# Side-chain chemistry at a nanobody interface with an XRE family regulator

A surface that mixes exposed hydrocarbon with positive charge poses a double problem: a binder must cover the nonpolar groups while leaving the charges solvated or paired. The site examined here, on an XRE family transcriptional regulator from Bifidobacterium, had this character.

Target sequence, possibly a single domain: MTYENPVKDITTERIAELLKQRSITQMQYAEVLNVSQPVVSDKLAGKIVFTSKDIKKTAISLGVTTDYLFGLTDDANVIGKESYL

Starting nanobody: QVQLQESGGGLVQPGGSLRLSCAASGSGFKILQMGWYRQAPGKQREQVATITNVDRPQYADSVKGRFTISRDNAKNTVYLQMNSLKPEDTAVYYCNAIYLTGSDELEESWGQGTQVTVSS

In silico complex, binder last:
Amino acid sequence: MTYENPVKDITTERIAELLKQRSITQMQYAEVLNVSQPVVSDKLAGKIVFTSKDIKKTAISLGVTTDYLFGLTDDANVIGKESYL
Amino acid sequence: QVQLQESGGGLVQPGGSLRLSCAASGSGFKILQMGWYRQAPGKQREQVATITNVDRPQYADSVKGRFTISRDNAKNTVYLQMNSLKPEDTAVYYCNAIYLTGSDELEESWGQGTQVTVSS
């Protein structure tokens, strides 16, 4: 039994949208997270959580800020704002 | 430990071209992002271009349309094709990689830098 956050889980929604907008397959994203594709599917469905390590890997590989992924800003841009790590 | 080796820097006239290469070496790692940063004397290091392991390039506004980043999927090597070079592109160019170790830990490495000089 997995626990799913309410329909307002901004992090999951932003990740799913980025994958769609950029034509990144779940298989490709599984390589980013270093997990199997079924695990990616479960994370995107809200059945299991994205870990803090998942969020770091996502930010790096998709080229967006962690603040964007957490819904703390609408600005996904990293260039000219701060170093990556 | 990932080590980065840059090559391809040099002296070129304005309007010219250079191609930088950076090869990552080591054992038991997976690259998530590689890229190029540059630093001119008296200025802060700035991001020039990055490319991720899903082939997502990003560019500084100052180089868009002139520079192209690419990677060789099999070789952990990144290239920066620099066209229409200007004197303001003069800087030391540093390769950067962000990678996963064999224990799934995120790490970062920097190259030693390669000088690019654009002058008549």

All structures and effects on binding described here were predicted computationally, and none was measured experimentally. Numbering is sequential along each chain, and all mutations were in the binder.

Initially, binder Leu32 and Gln33 in CDR1 and Ile98 and Leu106 in CDR3 gathered around Ile60 on a target helix. Binder Asp104 paired with target Lys53 and Lys57, while CDR2 met target Arg22, Ser61 and Gly63. This nanobody was the first working design, the running best on which each new design was built and against which it was judged.

## Leu32Gln + Tyr59Phe + Ile98Phe + Leu100Ser

These four mutations together ranked worse. Position 32 exchanged packing on target Lys57 and Ile60 for hydrogen bonds to Ser61 and the Val32 backbone. Phe98 still met target Ile60, but Ser100 lost Lys57, and Phe59 had no stable partner. Reduced nonpolar contact was a plausible cause, although no single mutation could be blamed.

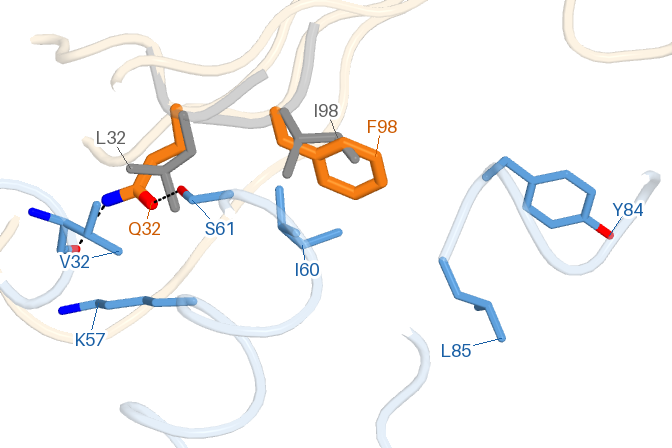
Leu32Gln and Ile98Phe near target Val32, Ile60 and Ser61, with old side chains gray, new ones orange and target residues blue. Here and below, any dashes link polar atoms that lie close in one sampled model; the text follows the consensus of the predictions, so the two can differ.

## Tyr59Phe

Alone, Tyr59Phe ranked about the same and was not retained. Either ring only grazed target Ile79, suggesting that this CDR2 hydroxyl contributed little.

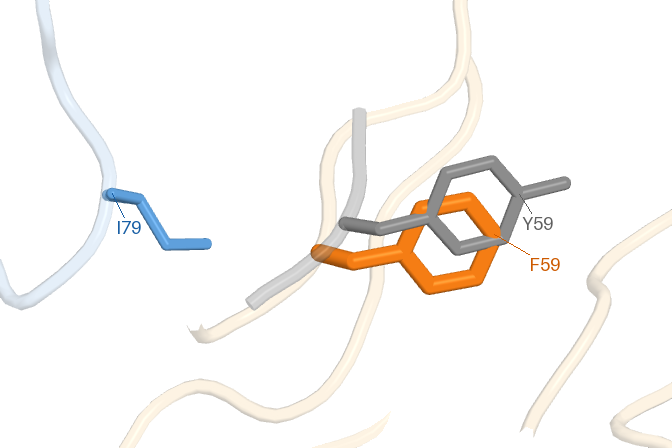
Tyr59Phe beside target Ile79.

## Asp104Asn

Asp104Asn gave a poorer predicted binder. Salt bridges to target Lys53 and Lys57, and a backbone hydrogen bond to Lys53, gave way to a hydrogen bond with Lys57. Because the amide is nearly the same size as the carboxylate, uncompensated loss of charge pairing was the likely cost.

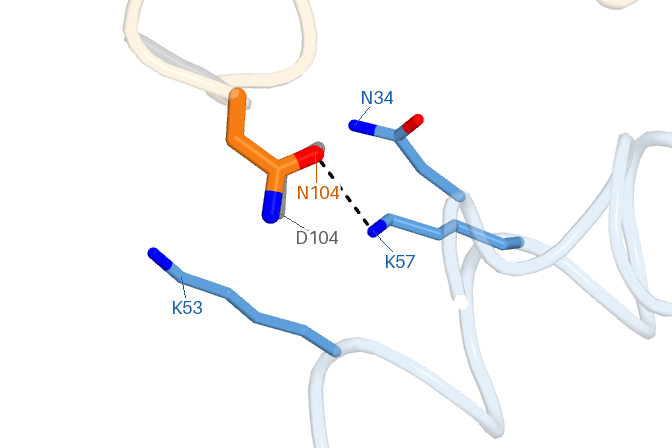
Asp104Asn with target Asn34, Lys53 and Lys57.

## Thr50Val + Arg56Gln + Tyr59Phe + Leu106Gly

This design ranked worse. Val50 gained packing on target Ile79, which Phe59 still only brushed, and Gln56 stayed against target Arg22 without a like charge. Gly106, however, surrendered leucine's contacts with target Lys56 and Ile60, a loss that may have outweighed any CDR2 gains.

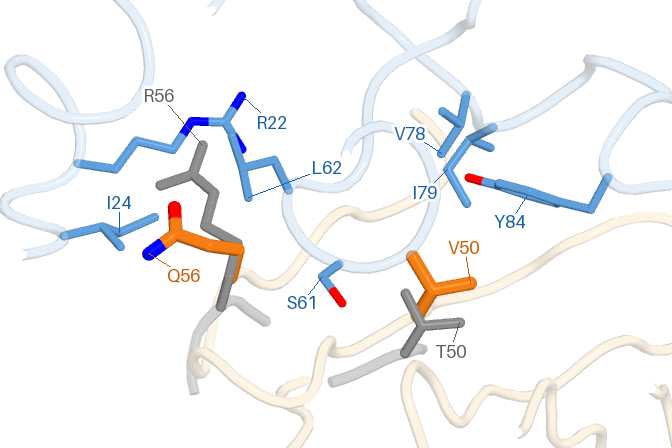
Arg56Gln and Thr50Val near target Arg22 and Ile79.

## Leu106Tyr

Leu106Tyr ranked far worse. Leucine had rested against target Lys56 and Ile60, whereas the mutant could not be placed reliably on the target. The ring may have been too bulky, but there were no dependable contacts to confirm this.

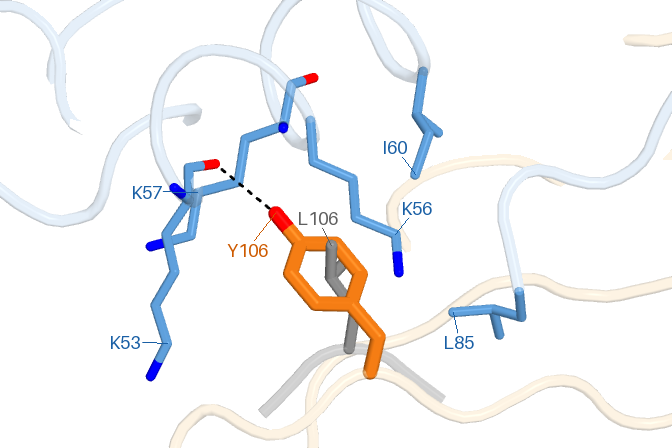
Leu106Tyr with target Lys56, Ile60 and Leu85.

## Asp104Gly

A poorer predicted binder resulted from Asp104Gly. Glycine merely skimmed target Asn34 and Lys57, apparently offering nothing to replace the aspartate's salt bridges.

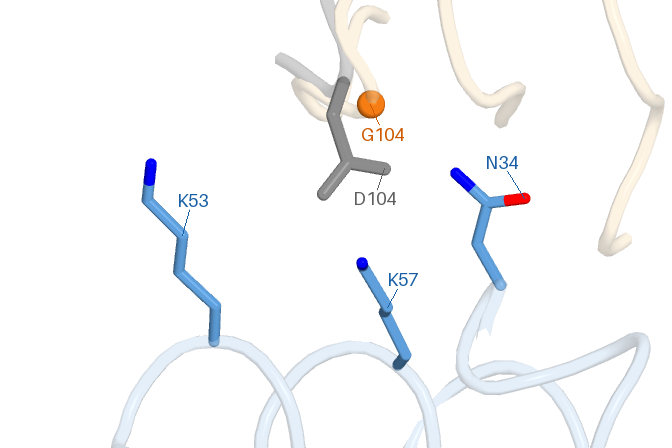
Asp104Gly near target Asn34, Lys53 and Lys57.

## Leu32Pro + Tyr59Ser + Leu100Tyr + Leu106Gln

The combination ranked worse. Pro32 and Gln106 both kept contact with target Ile60 but lost Lys57 and Lys56, respectively. Tyr100 preserved packing on target Lys57, and Ser59 remained peripheral. Binder Lys30 also lost its salt bridge to target Glu31, so several losses may have contributed.

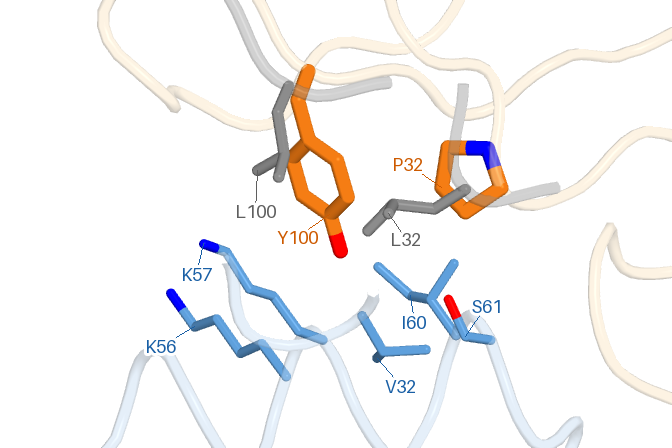
Leu32Pro and Leu100Tyr near target Lys57 and Ile60.

## Arg56Tyr

Arg56Tyr was a better predicted binder and became the working design. The CDR2 arginine had held its positive charge close to target Arg22. Tyrosine kept the packing there and extended it to target Gly63, while binder Gln33 gained a hydrogen bond to the target's Ile60 backbone. The neutral ring probably relieved repulsion while offering a face suited to a guanidinium neighbour.

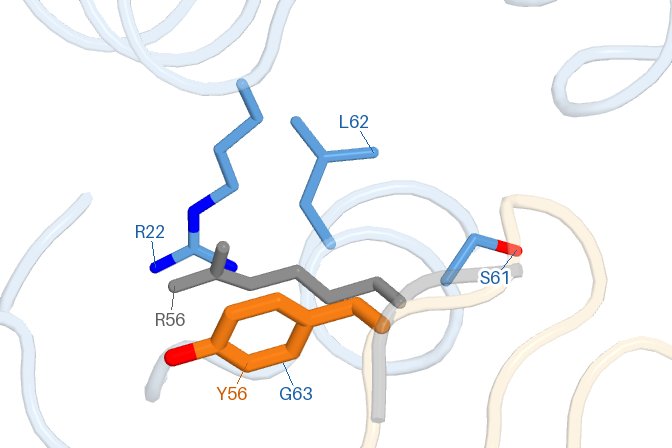
Arg56Tyr beside target Arg22 and Gly63.

## Leu106Asp

With Leu106Asp, the design ranked worse. Aspartate formed a salt bridge with target Lys56 but gave up Ile60, and binder Asp104 lost its backbone hydrogen bond to target Lys53. Burying a carboxylate carries a desolvation cost, and the new ion pair apparently could not replace leucine's hydrophobic contact.

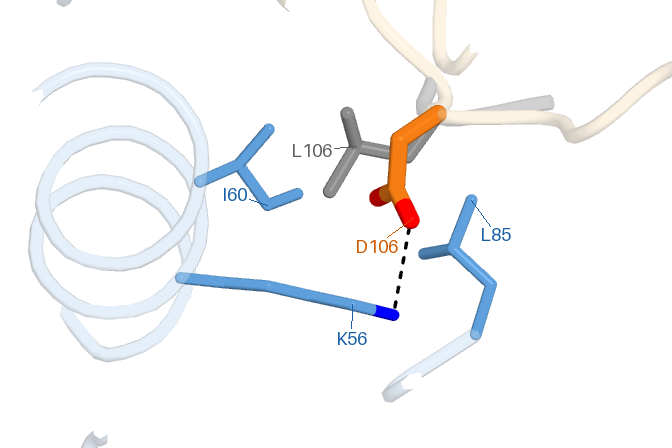
Leu106Asp with target Lys56, Ile60 and Leu85.

## Asn53Phe

Asn53Phe ranked better and joined Tyr56 in the working design. This CDR2 position traded a hydrogen bond to target Ser61 for packing against both Val32 and Ser61. Nearby, binder Tyr56 gained a hydrogen bond to target Arg22, while binder Thr52 lost one to the Ser61 backbone. Covering more surface seemed to be worth the polar contacts given up.

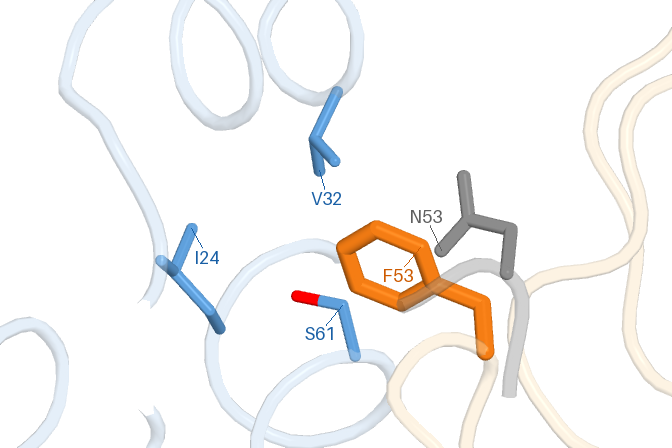
Asn53Phe near target Ile24, Val32 and Ser61.

## Leu32Met

Leu32Met produced a poorer predicted binder. In the working design, leucine touched target Val32, Ile60 and Ser61, of which methionine retained only Val32. Hydrophobicity alone therefore seemed insufficient, and leucine's branched shape probably fitted more closely.

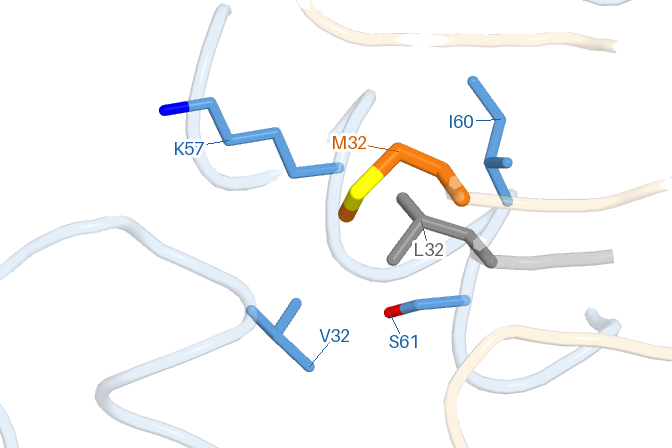
Leu32Met with target Val32, Ile60 and Ser61.

## Asp104Val

The Asp104Val design ranked worse. Valine kept the packing on target Asn34 and made a backbone hydrogen bond to Lys57 instead of Lys53. Both salt bridges disappeared, and the small nonpolar side chain presumably added too little in return.

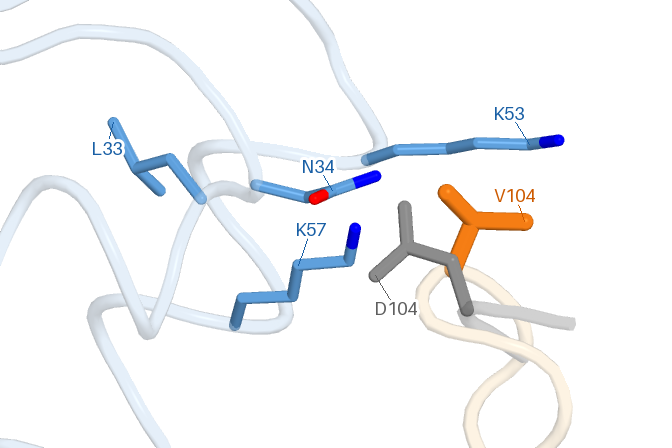
Asp104Val beside target Asn34, Lys53 and Lys57.

## Glu105Arg

Glu105Arg left the ranking essentially unchanged and was not carried forward. Both side chains made only glancing contact with target Lys53, which may explain why even a charge reversal was tolerated at this CDR3 position.

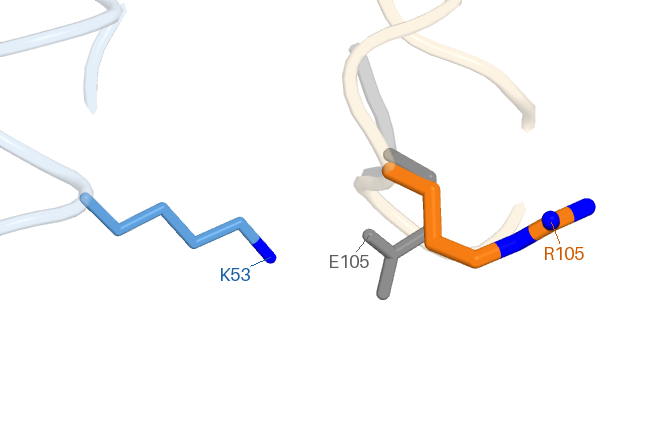
Glu105Arg near target Lys53.

## Leu32Gln

On its own, Leu32Gln was a far poorer predicted binder. A hydrogen bond to target Ser61 replaced packing on Val32, Ile60 and Ser61. Binder Phe53 and Leu106 also lost packing on target Ser61 and Lys57, respectively, suggesting that the polar amide disturbed the surrounding nonpolar cluster.

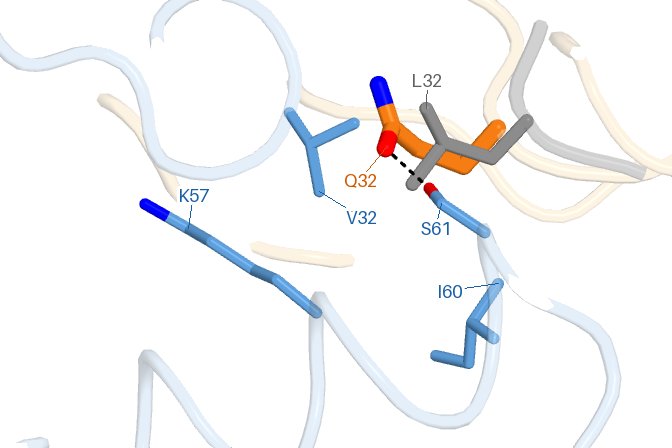
Leu32Gln with target Val32, Lys57, Ile60 and Ser61.

## Leu106Ala

Leu106Ala ranked worse. Leucine had lain against target Lys56, Lys57 and Ile60, a surface that alanine scarcely reached. Binder Asp104 also lost its hold on target Asn34 and Lys53, so the leucine may have helped to position the neighbouring stretch of CDR3.

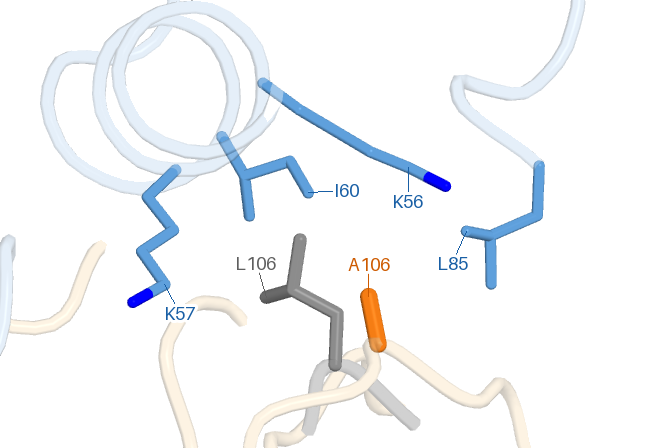
Leu106Ala near target Lys56, Lys57 and Ile60.

## Asp104Trp

Asp104Trp ranked about level with the working design, which kept its aspartate. Tryptophan lost the salt bridges but stayed against target Asn34, hydrogen-bonded to the target's Glu31 backbone and made a backbone hydrogen bond to Lys57. Binder Lys30 and Leu100 gained packing on target Glu31 and Val32, respectively. Negative charge thus appeared replaceable when enough other contacts compensated.

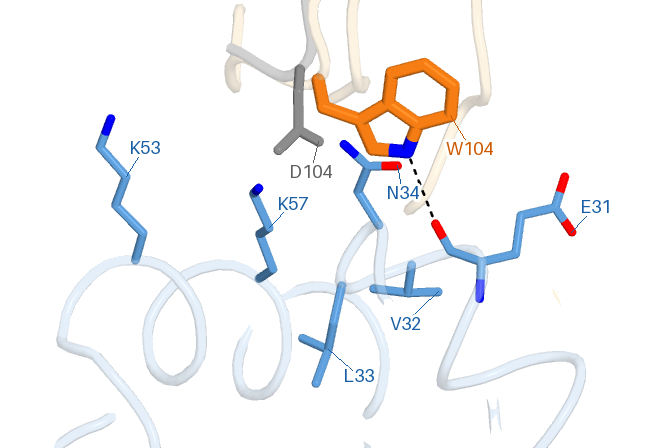
Asp104Trp with target Glu31, Asn34 and Lys57.

## Phe53His + Ile98Tyr + Leu100Lys + Gly102Ser

Together these mutations gave a better predicted binder, and all four entered the working design. His53 lost target Val32 but combined packing and hydrogen bonding at Ser61. Tyr98 kept target Ile60 and Tyr84, adding contact with Leu85 and a hydrogen bond to Ser83. Lys100 still lay along target Lys57 and also hydrogen-bonded to the backbone of Glu31 and Val32, while Ser102 made no lasting contact. Adding polar bonds while largely preserving packing plausibly explained the gain, though no mutation was tested alone.

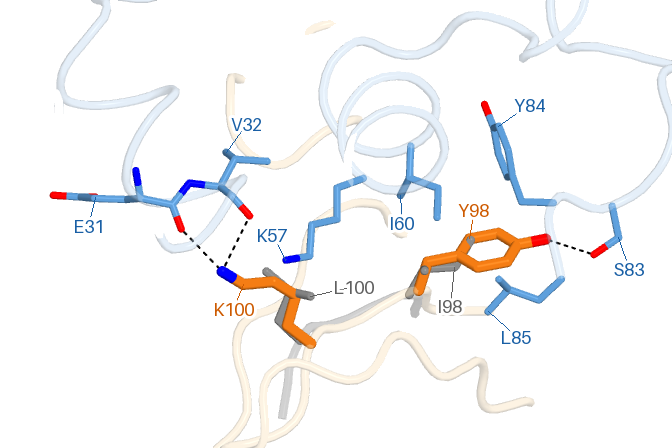
Ile98Tyr and Leu100Lys with target Glu31, Val32, Ile60 and Ser83.

## Gln33Glu + Tyr98Gln + Lys100Val + Asp104Asn

This set ranked far worse. Glu33 lost the hydrogen bond to the target's Ile60 backbone, and Gln98 retained Ile60 but no longer engaged target Ser83, Tyr84 or Leu85. Val100 could not reproduce lysine's hydrogen bonds, and Asn104 forfeited the salt bridges. Asp104Asn had already ranked worse alone, but the other losses probably added to the decline.

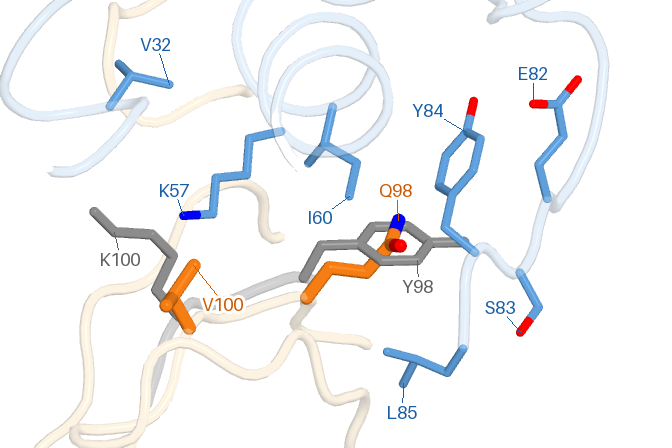
Tyr98Gln and Lys100Val near target Lys57, Ile60 and Tyr84.

## Leu32Asn + Thr52Ser + Tyr56Trp + Gln58Arg

A far poorer predicted binder emerged from these mutations. Previously, Leu32 had contacted target Ile60, Thr52 target Ser61, Tyr56 target Arg22, and Gln58 target Gly63, Val78 and Ile79. No trustworthy complex was obtained afterwards, so contacts could not explain the result, although a polar residue at position 32 recalled Leu32Gln.

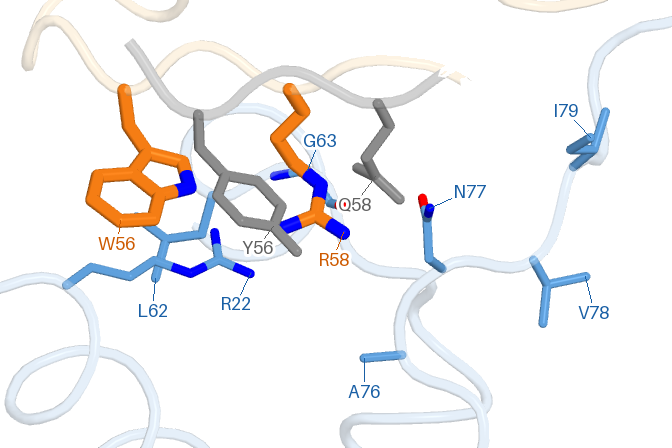
Gln58Arg and Tyr56Trp with target Arg22, Gly63 and Ile79.

## Asn53His + Arg56Tyr + Ile98Tyr + Leu100Lys + Gly102Ser

The best design overall carried these five net mutations. It ranked far better than the starting nanobody, and its interface was predicted with confidence.

Final sequence: QVQLQESGGGLVQPGGSLRLSCAASGSGFKILQMGWYRQAPGKQREQVATITHVDYPQYADSVKGRFTISRDNAKNTVYLQMNSLKPEDTAVYYCNAYYKTSSDELEESWGQGTQVTVSS

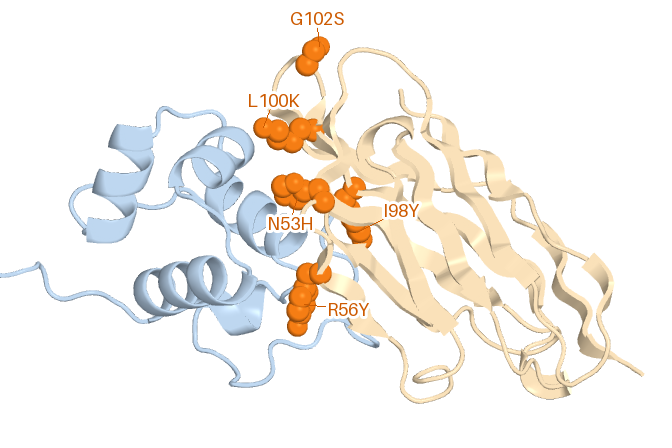
The final complex, with the target pale blue, the binder pale orange and side chains that differ from the start as orange spheres.

The predictions favored a nonpolar centre over target Ile60, with leucine at binder positions 32 and 106. Every design that replaced either ranked worse, even when it gained a hydrogen bond or salt bridge. Beside target Arg22, they preferred tyrosine to arginine at position 56. At position 104, aspartate suited target Lys53 and Lys57, and among the replacements tried only tryptophan matched it.

Around this centre, the predictions favored side chains that both packed and hydrogen-bonded, although these were supported only as a group: His53 at target Ser61, Tyr98 towards the target's C-terminus, and Lys100 at the backbone of target Glu31 and Val32. Phenylalanine also served at position 53, while positions 59 and 105 tolerated the single mutations tried. The changes to avoid, by these predictions, were resizing either leucine or making it polar, placing positive charge against target Arg22, and putting a small neutral residue at position 104.